Shaping a helical minibinder to a LysR substrate-binding domain

The site on this LysR substrate-binding domain-containing protein posed a mixed chemical problem. Nonpolar side chains lay among exposed backbone groups and charges of both signs, so a partner had to bury hydrocarbon without stranding polar atoms. All structures and binding outcomes described here were computed, and none was measured.

Target sequence: MPPPAQKEIGRAISDSARVIEEAIDRVVDTVEGQDSPSLHGTVRVSAPDGFGTAFATPALVRVRRHHPRLQVELITATRQLALRPSGFDPAVVIGVPSSSRLVTEHLTDYTLGLCACDDYLAKYGRPKSPAELREHPLIFYIESMLQVGDLDIERHLPGMTPAFSSTNVFAQLEATRQGSGIGVLPAFLTQRTQLRRLLPDEIDIRLPITLAVRREAVTHAAVRVLWAALRQEVAERADELLPE

Starting binder sequence: GDDDGGDDDDDDAIIARMIVIMDDLQILLMQIKAIEQYVNANRHNMDPGYRAAVLKKLAQKRAEYREQMREFEALD

The 76-residue binder laid its first helix along the site, with further contacts from a second helix. Each mutation was made in the running best, initially the starting design, and judged against it.

1. The model suggested that M30A left affinity far lower than before. The methionine had rested against the target's Y141 and L207, and the mutant could not be placed reliably. Alanine was probably too short to span that nonpolar surface.

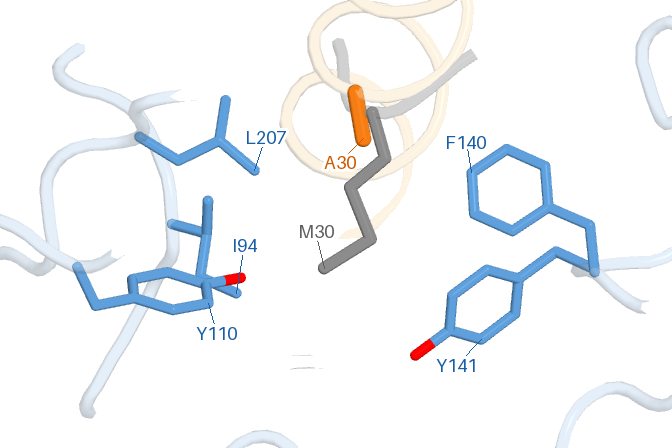
M30A laid onto the earlier pose near target Y141 and L207, with the old side chain gray, the new one orange and target residues blue. In every panel, a dashed line is a polar contact in that particular model; the discussion ignores those that don't recur across predictions.

2. K61E, compared with the running best, was predicted to reduce affinity greatly. The lysine had formed a salt bridge with the target's E143, and no dependable pose emerged without it. Reversing the charge presumably turned attraction into repulsion, especially with the binder's E64 already close to E143.

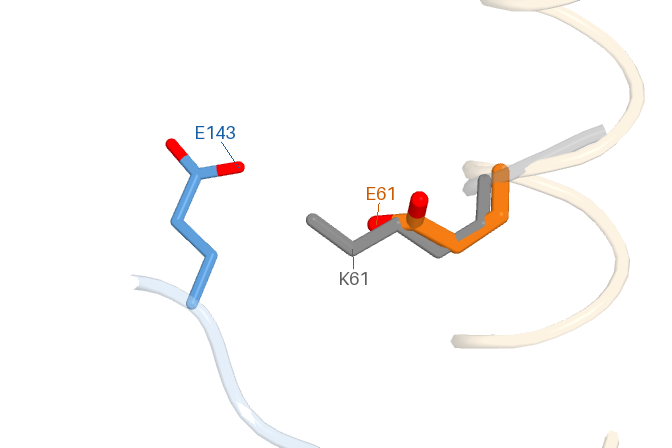
K61E laid onto the earlier pose, beside target E143.

3. With Q31D, the binder's modelled hold became much looser. Glutamine had hydrogen-bonded to the backbone of target I142, whereas the mutant's placement was uncertain. Aspartate is shorter, charged and unable to donate a hydrogen bond, any of which may have mattered.

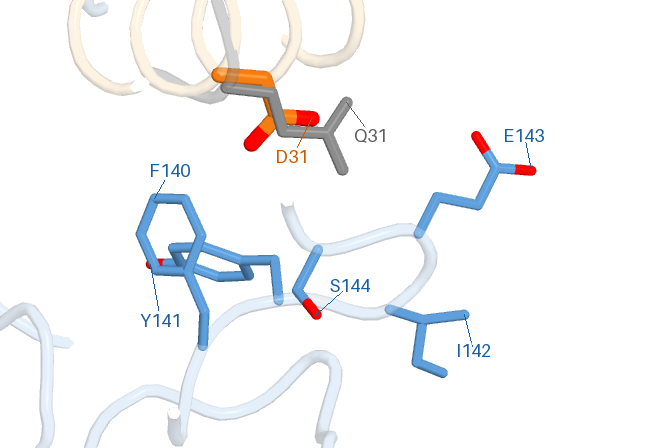
Q31D laid onto the earlier pose, with target residues F140 to S144.

4. After A34F, the binder was predicted to hold on far more tightly than the running best. Alanine had only grazed the target's F140, M145 and I205. Phenylalanine pressed against these and reached L114, L138, L146, V184 and I203, apparently filling a vacant hydrophobic pocket. This mutant became the running best.

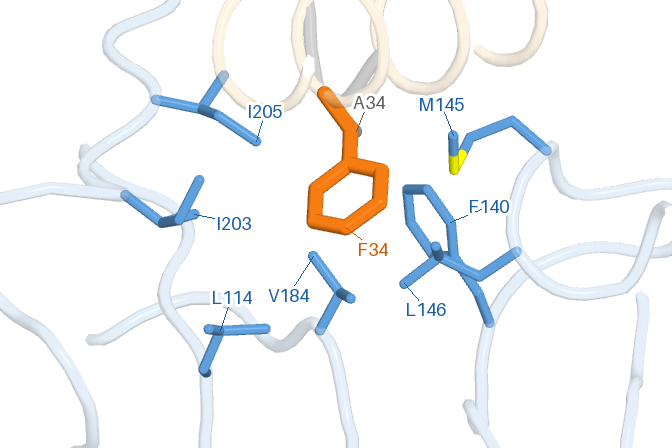
A34F among target L114, F140, M145, L146, V184, I203 and I205.

5. The model put affinity far lower after Y50E. Tyrosine had lain against the target's R134, but glutamate found no lasting partner, and the binder shifted, losing contacts as distant as target L81 and S86. The arginine seemed better served by a broad ring than by an opposite charge.

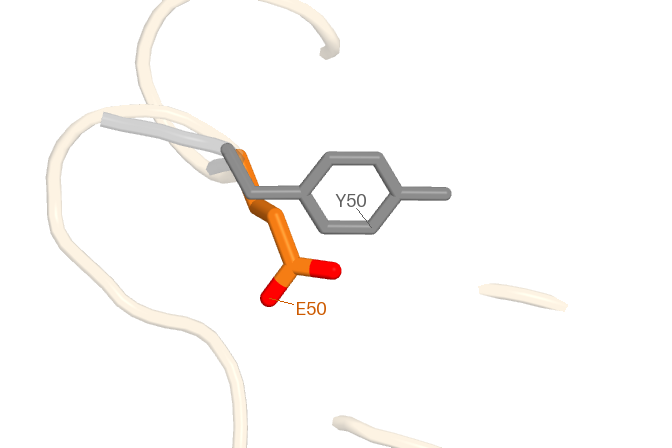
Y50E, with the old binder laid onto the new pose and no target residue near enough to draw.

6. M22P was predicted to reduce affinity sharply. Methionine had covered the target's V93 and P97, while proline made no stable contact. The pose moved, and the binder's I21 took over that patch. Lacking a backbone amide hydrogen, proline probably distorted the first helix.

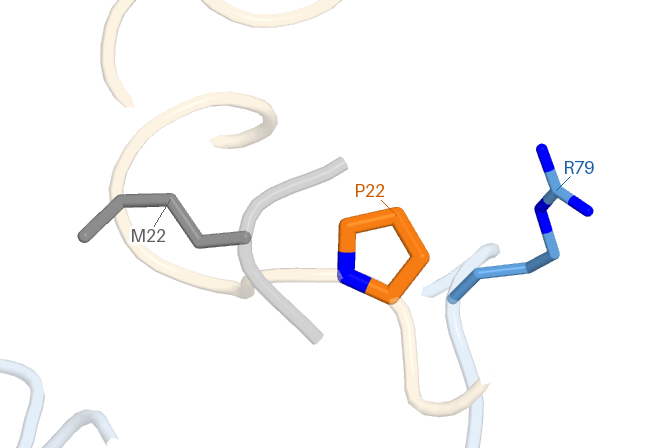
M22P near target R79, with the old binder laid onto the new pose.

7. F72W made the computed hold neither tighter nor looser. Tryptophan kept phenylalanine's contacts with target P97 and S99, reached L102 and hydrogen-bonded to the S98 backbone. Losses along the first helix, including binder I15 against L102, may have offset these gains, and F72 was retained.

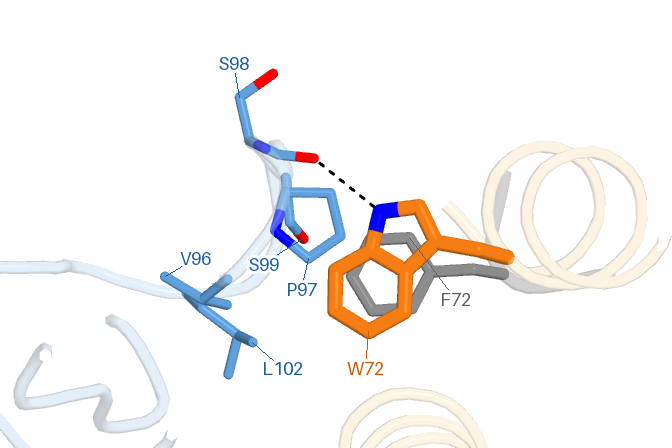
F72W with target V96, P97, S98, S99 and L102.

8. After I27L, the binder was expected to hold on more loosely than the running best. Leucine still met the target's Y141 and also touched L146, so the contacts did not explain the decline.

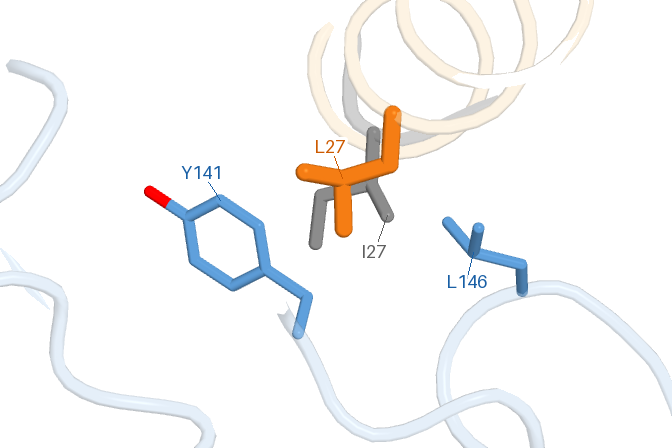
I27L beside target Y141 and L146.

9. The model suggested that L75R lowered affinity. The backbone hydrogen bond to target R101 survived, but elsewhere the binder's F34 lost touch with target V184, and its D47 lost a salt bridge to target R134. A positive charge near R101 may have been unwelcome, although no direct repulsion was evident.

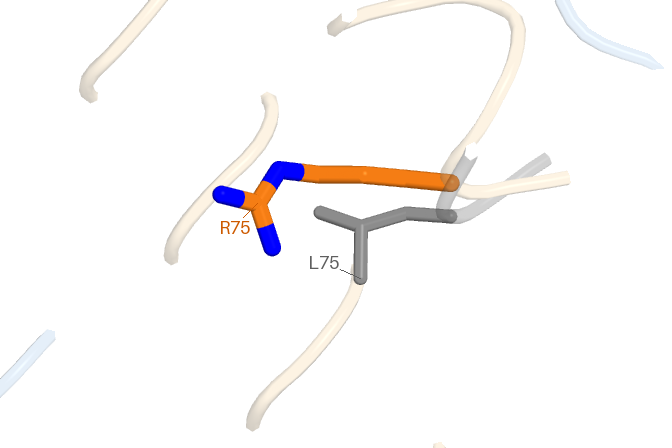
L75R, with no target residue near enough to draw.

10. A53Y, relative to the running best, was predicted to reduce affinity. Alanine had made no regular contact, and tyrosine merely brushed the target's R155, H156 and L157, while binder F34 parted from target V184. The ring apparently added bulk without finding a pocket.

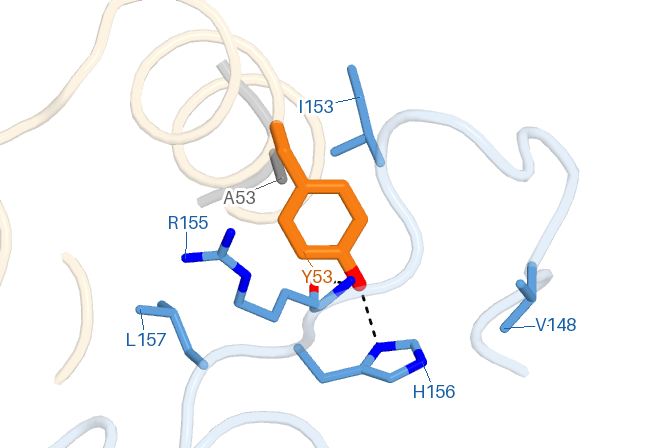
A53Y near target V148, I153, R155, H156 and L157.

11. With D23F, the modelled hold became tighter. Aspartate had leaned on target T78, whereas phenylalanine settled against target S46, A47, P48 and V93. Replacing a charge with a ring on this largely nonpolar patch plausibly outweighed the lost salt bridge between binder D24 and target R79. Elsewhere, binder Q31 gained a hydrogen bond to target S144, and binder Y50 and A53 reached target L146. D23F was carried forward alongside A34F.

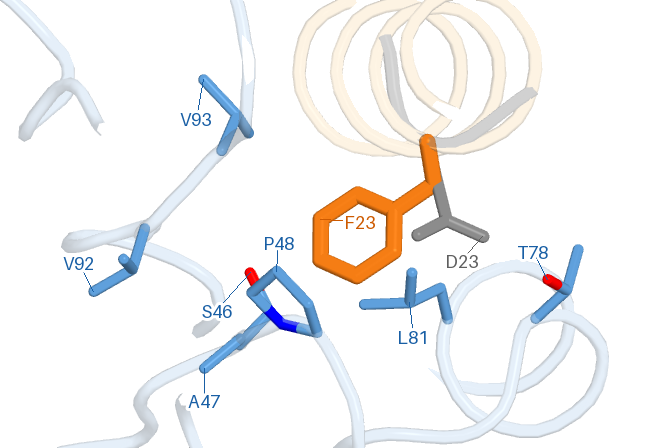
D23F among target S46, A47, P48, T78, L81, V92 and V93.

12. After D76Q, the binder was predicted to hold on about as tightly as the running best. Glutamine kept the hydrogen bonds to target S99 and S100 but not the one to the R101 backbone. The side chain's charge thus seemed dispensable, though D76 stayed.

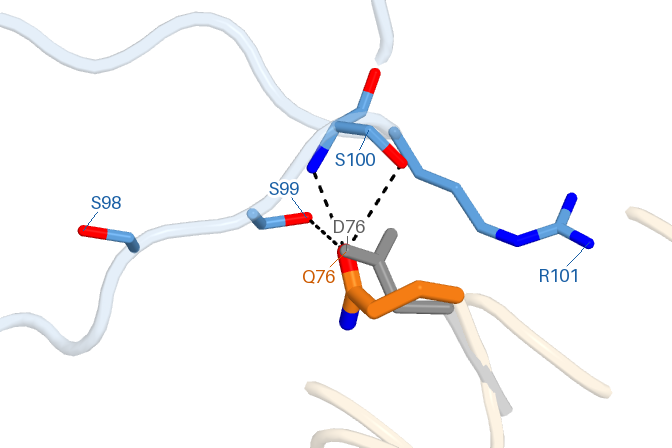
D76Q with target residues S98 to R101.

13. The model suggested that Q26R left affinity about where it was. Arginine gave up glutamine's hydrogen bond to the backbone of target I94, but still lay against that residue and also met target P48. Its long stem may have compensated. The mutation was not kept.

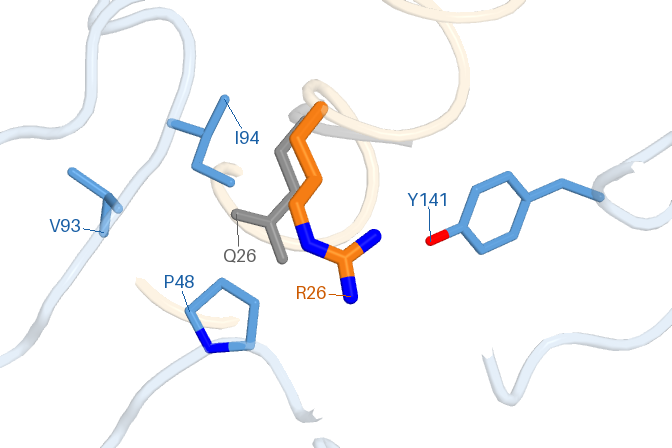
Q26R with target P48, V93, I94 and Y141.

14. Q26I was predicted to reduce affinity greatly. No credible pose replaced the one in which glutamine met target I94. Since arginine had dispensed with the hydrogen bond, its loss alone was an unlikely cause. More plausibly, isoleucine branched too near the backbone, or its wholly nonpolar side chain suited the spot poorly.

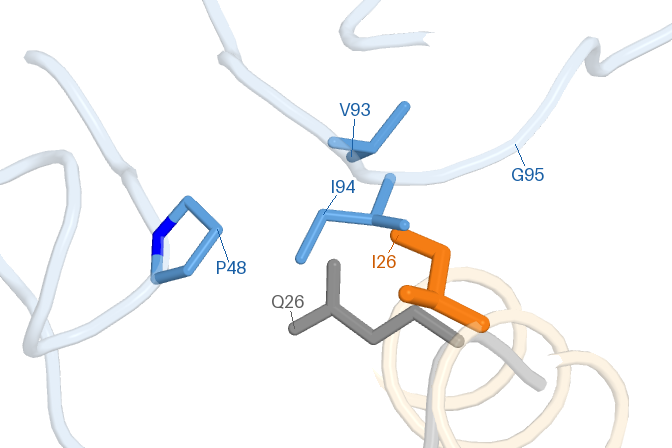
Q26I laid onto the earlier pose, with target P48, V93, I94 and G95.

15. A41D left the computed hold essentially unchanged. Aspartate preserved alanine's contact with target P130 and also touched E202. The like charges carried no evident net cost, perhaps because water could reach them. A41 was retained.

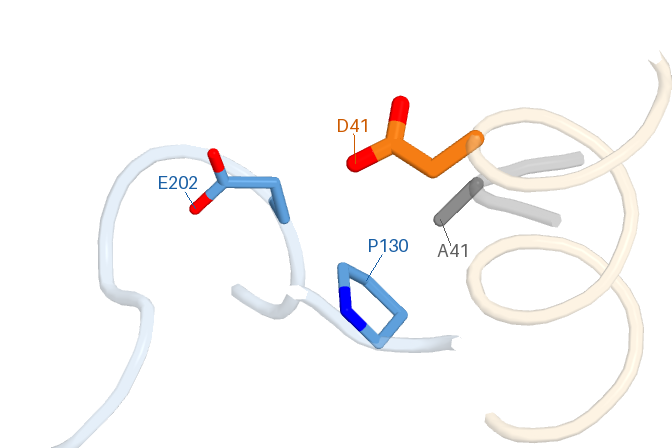
A41D beside target P130 and E202.

16. After L75P, the binder was expected to hold on far more loosely than the running best. The backbone hydrogen bond to target R101 vanished and the pose shifted, also breaking those from binder Q26 and Q31 to the target's backbone. Proline probably deformed the end of the second helix, which would explain why it fared worse than arginine.

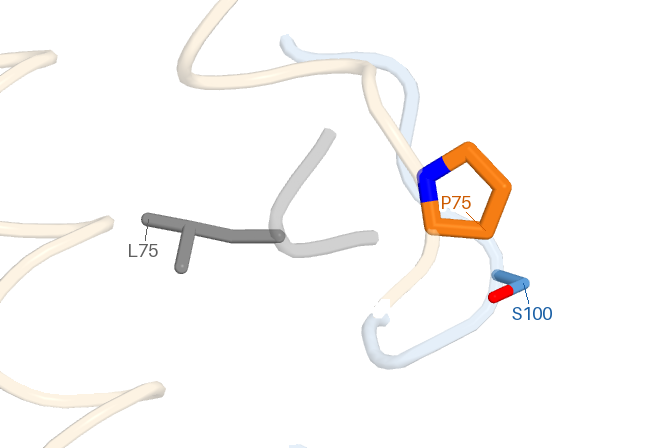
L75P near target S100, with the old binder laid onto the new pose.

17. The model suggested that A13M left affinity much as before. Alanine had skimmed target P85, and methionine made fuller contact, but this peripheral surface seemed to offer little. The mutation was not adopted.

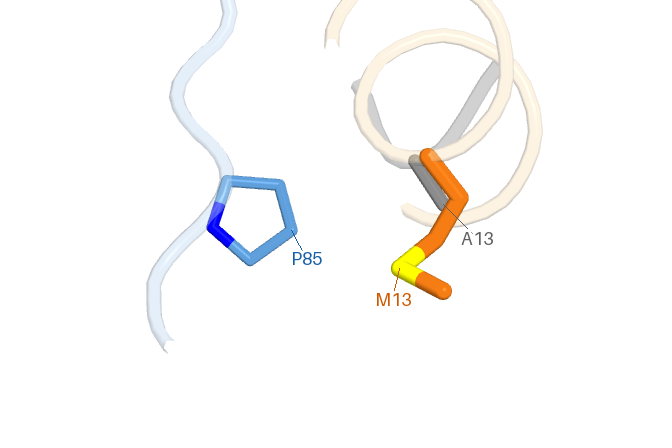
A13M beside target P85.

The best design overall carried A34F and D23F. It was predicted to bind far more strongly than the starting design, through a confidently modelled interface.

Final binder sequence: GDDDGGDDDDDDAIIARMIVIMFDLQILLMQIKFIEQYVNANRHNMDPGYRAAVLKKLAQKRAEYREQMREFEALD

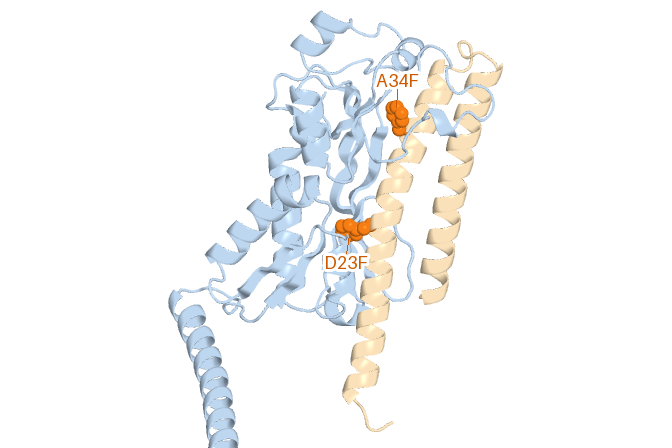
The final complex, with the target pale blue, the binder pale orange and the side chains that differ from the start as orange spheres.

The predictions favored a first helix anchored by large hydrophobic side chains. Chief among them were binder F34, in the pocket lined by target L138, F140, M145, V184, I203 and I205, and binder F23, against target A47, P48 and V93. Between them, binder position 30 wanted methionine's reach toward target Y141 and L207, and position 27 preferred isoleucine to leucine.

Around this core, the model favored binder Q31 for the target's I142 backbone, binder K61 facing target E143, and an aromatic residue at position 50 against target R134. Position 26 accepted long, polar-tipped glutamine or arginine, and position 75 did best as leucine. The substitutions tried at 13, 41, 72 and 76 made little predicted difference. The predictions argued against proline at 22 or 75, acidic residues at 31, 50 or 61, alanine at 30, isoleucine at 26 and a bulky ring at 53.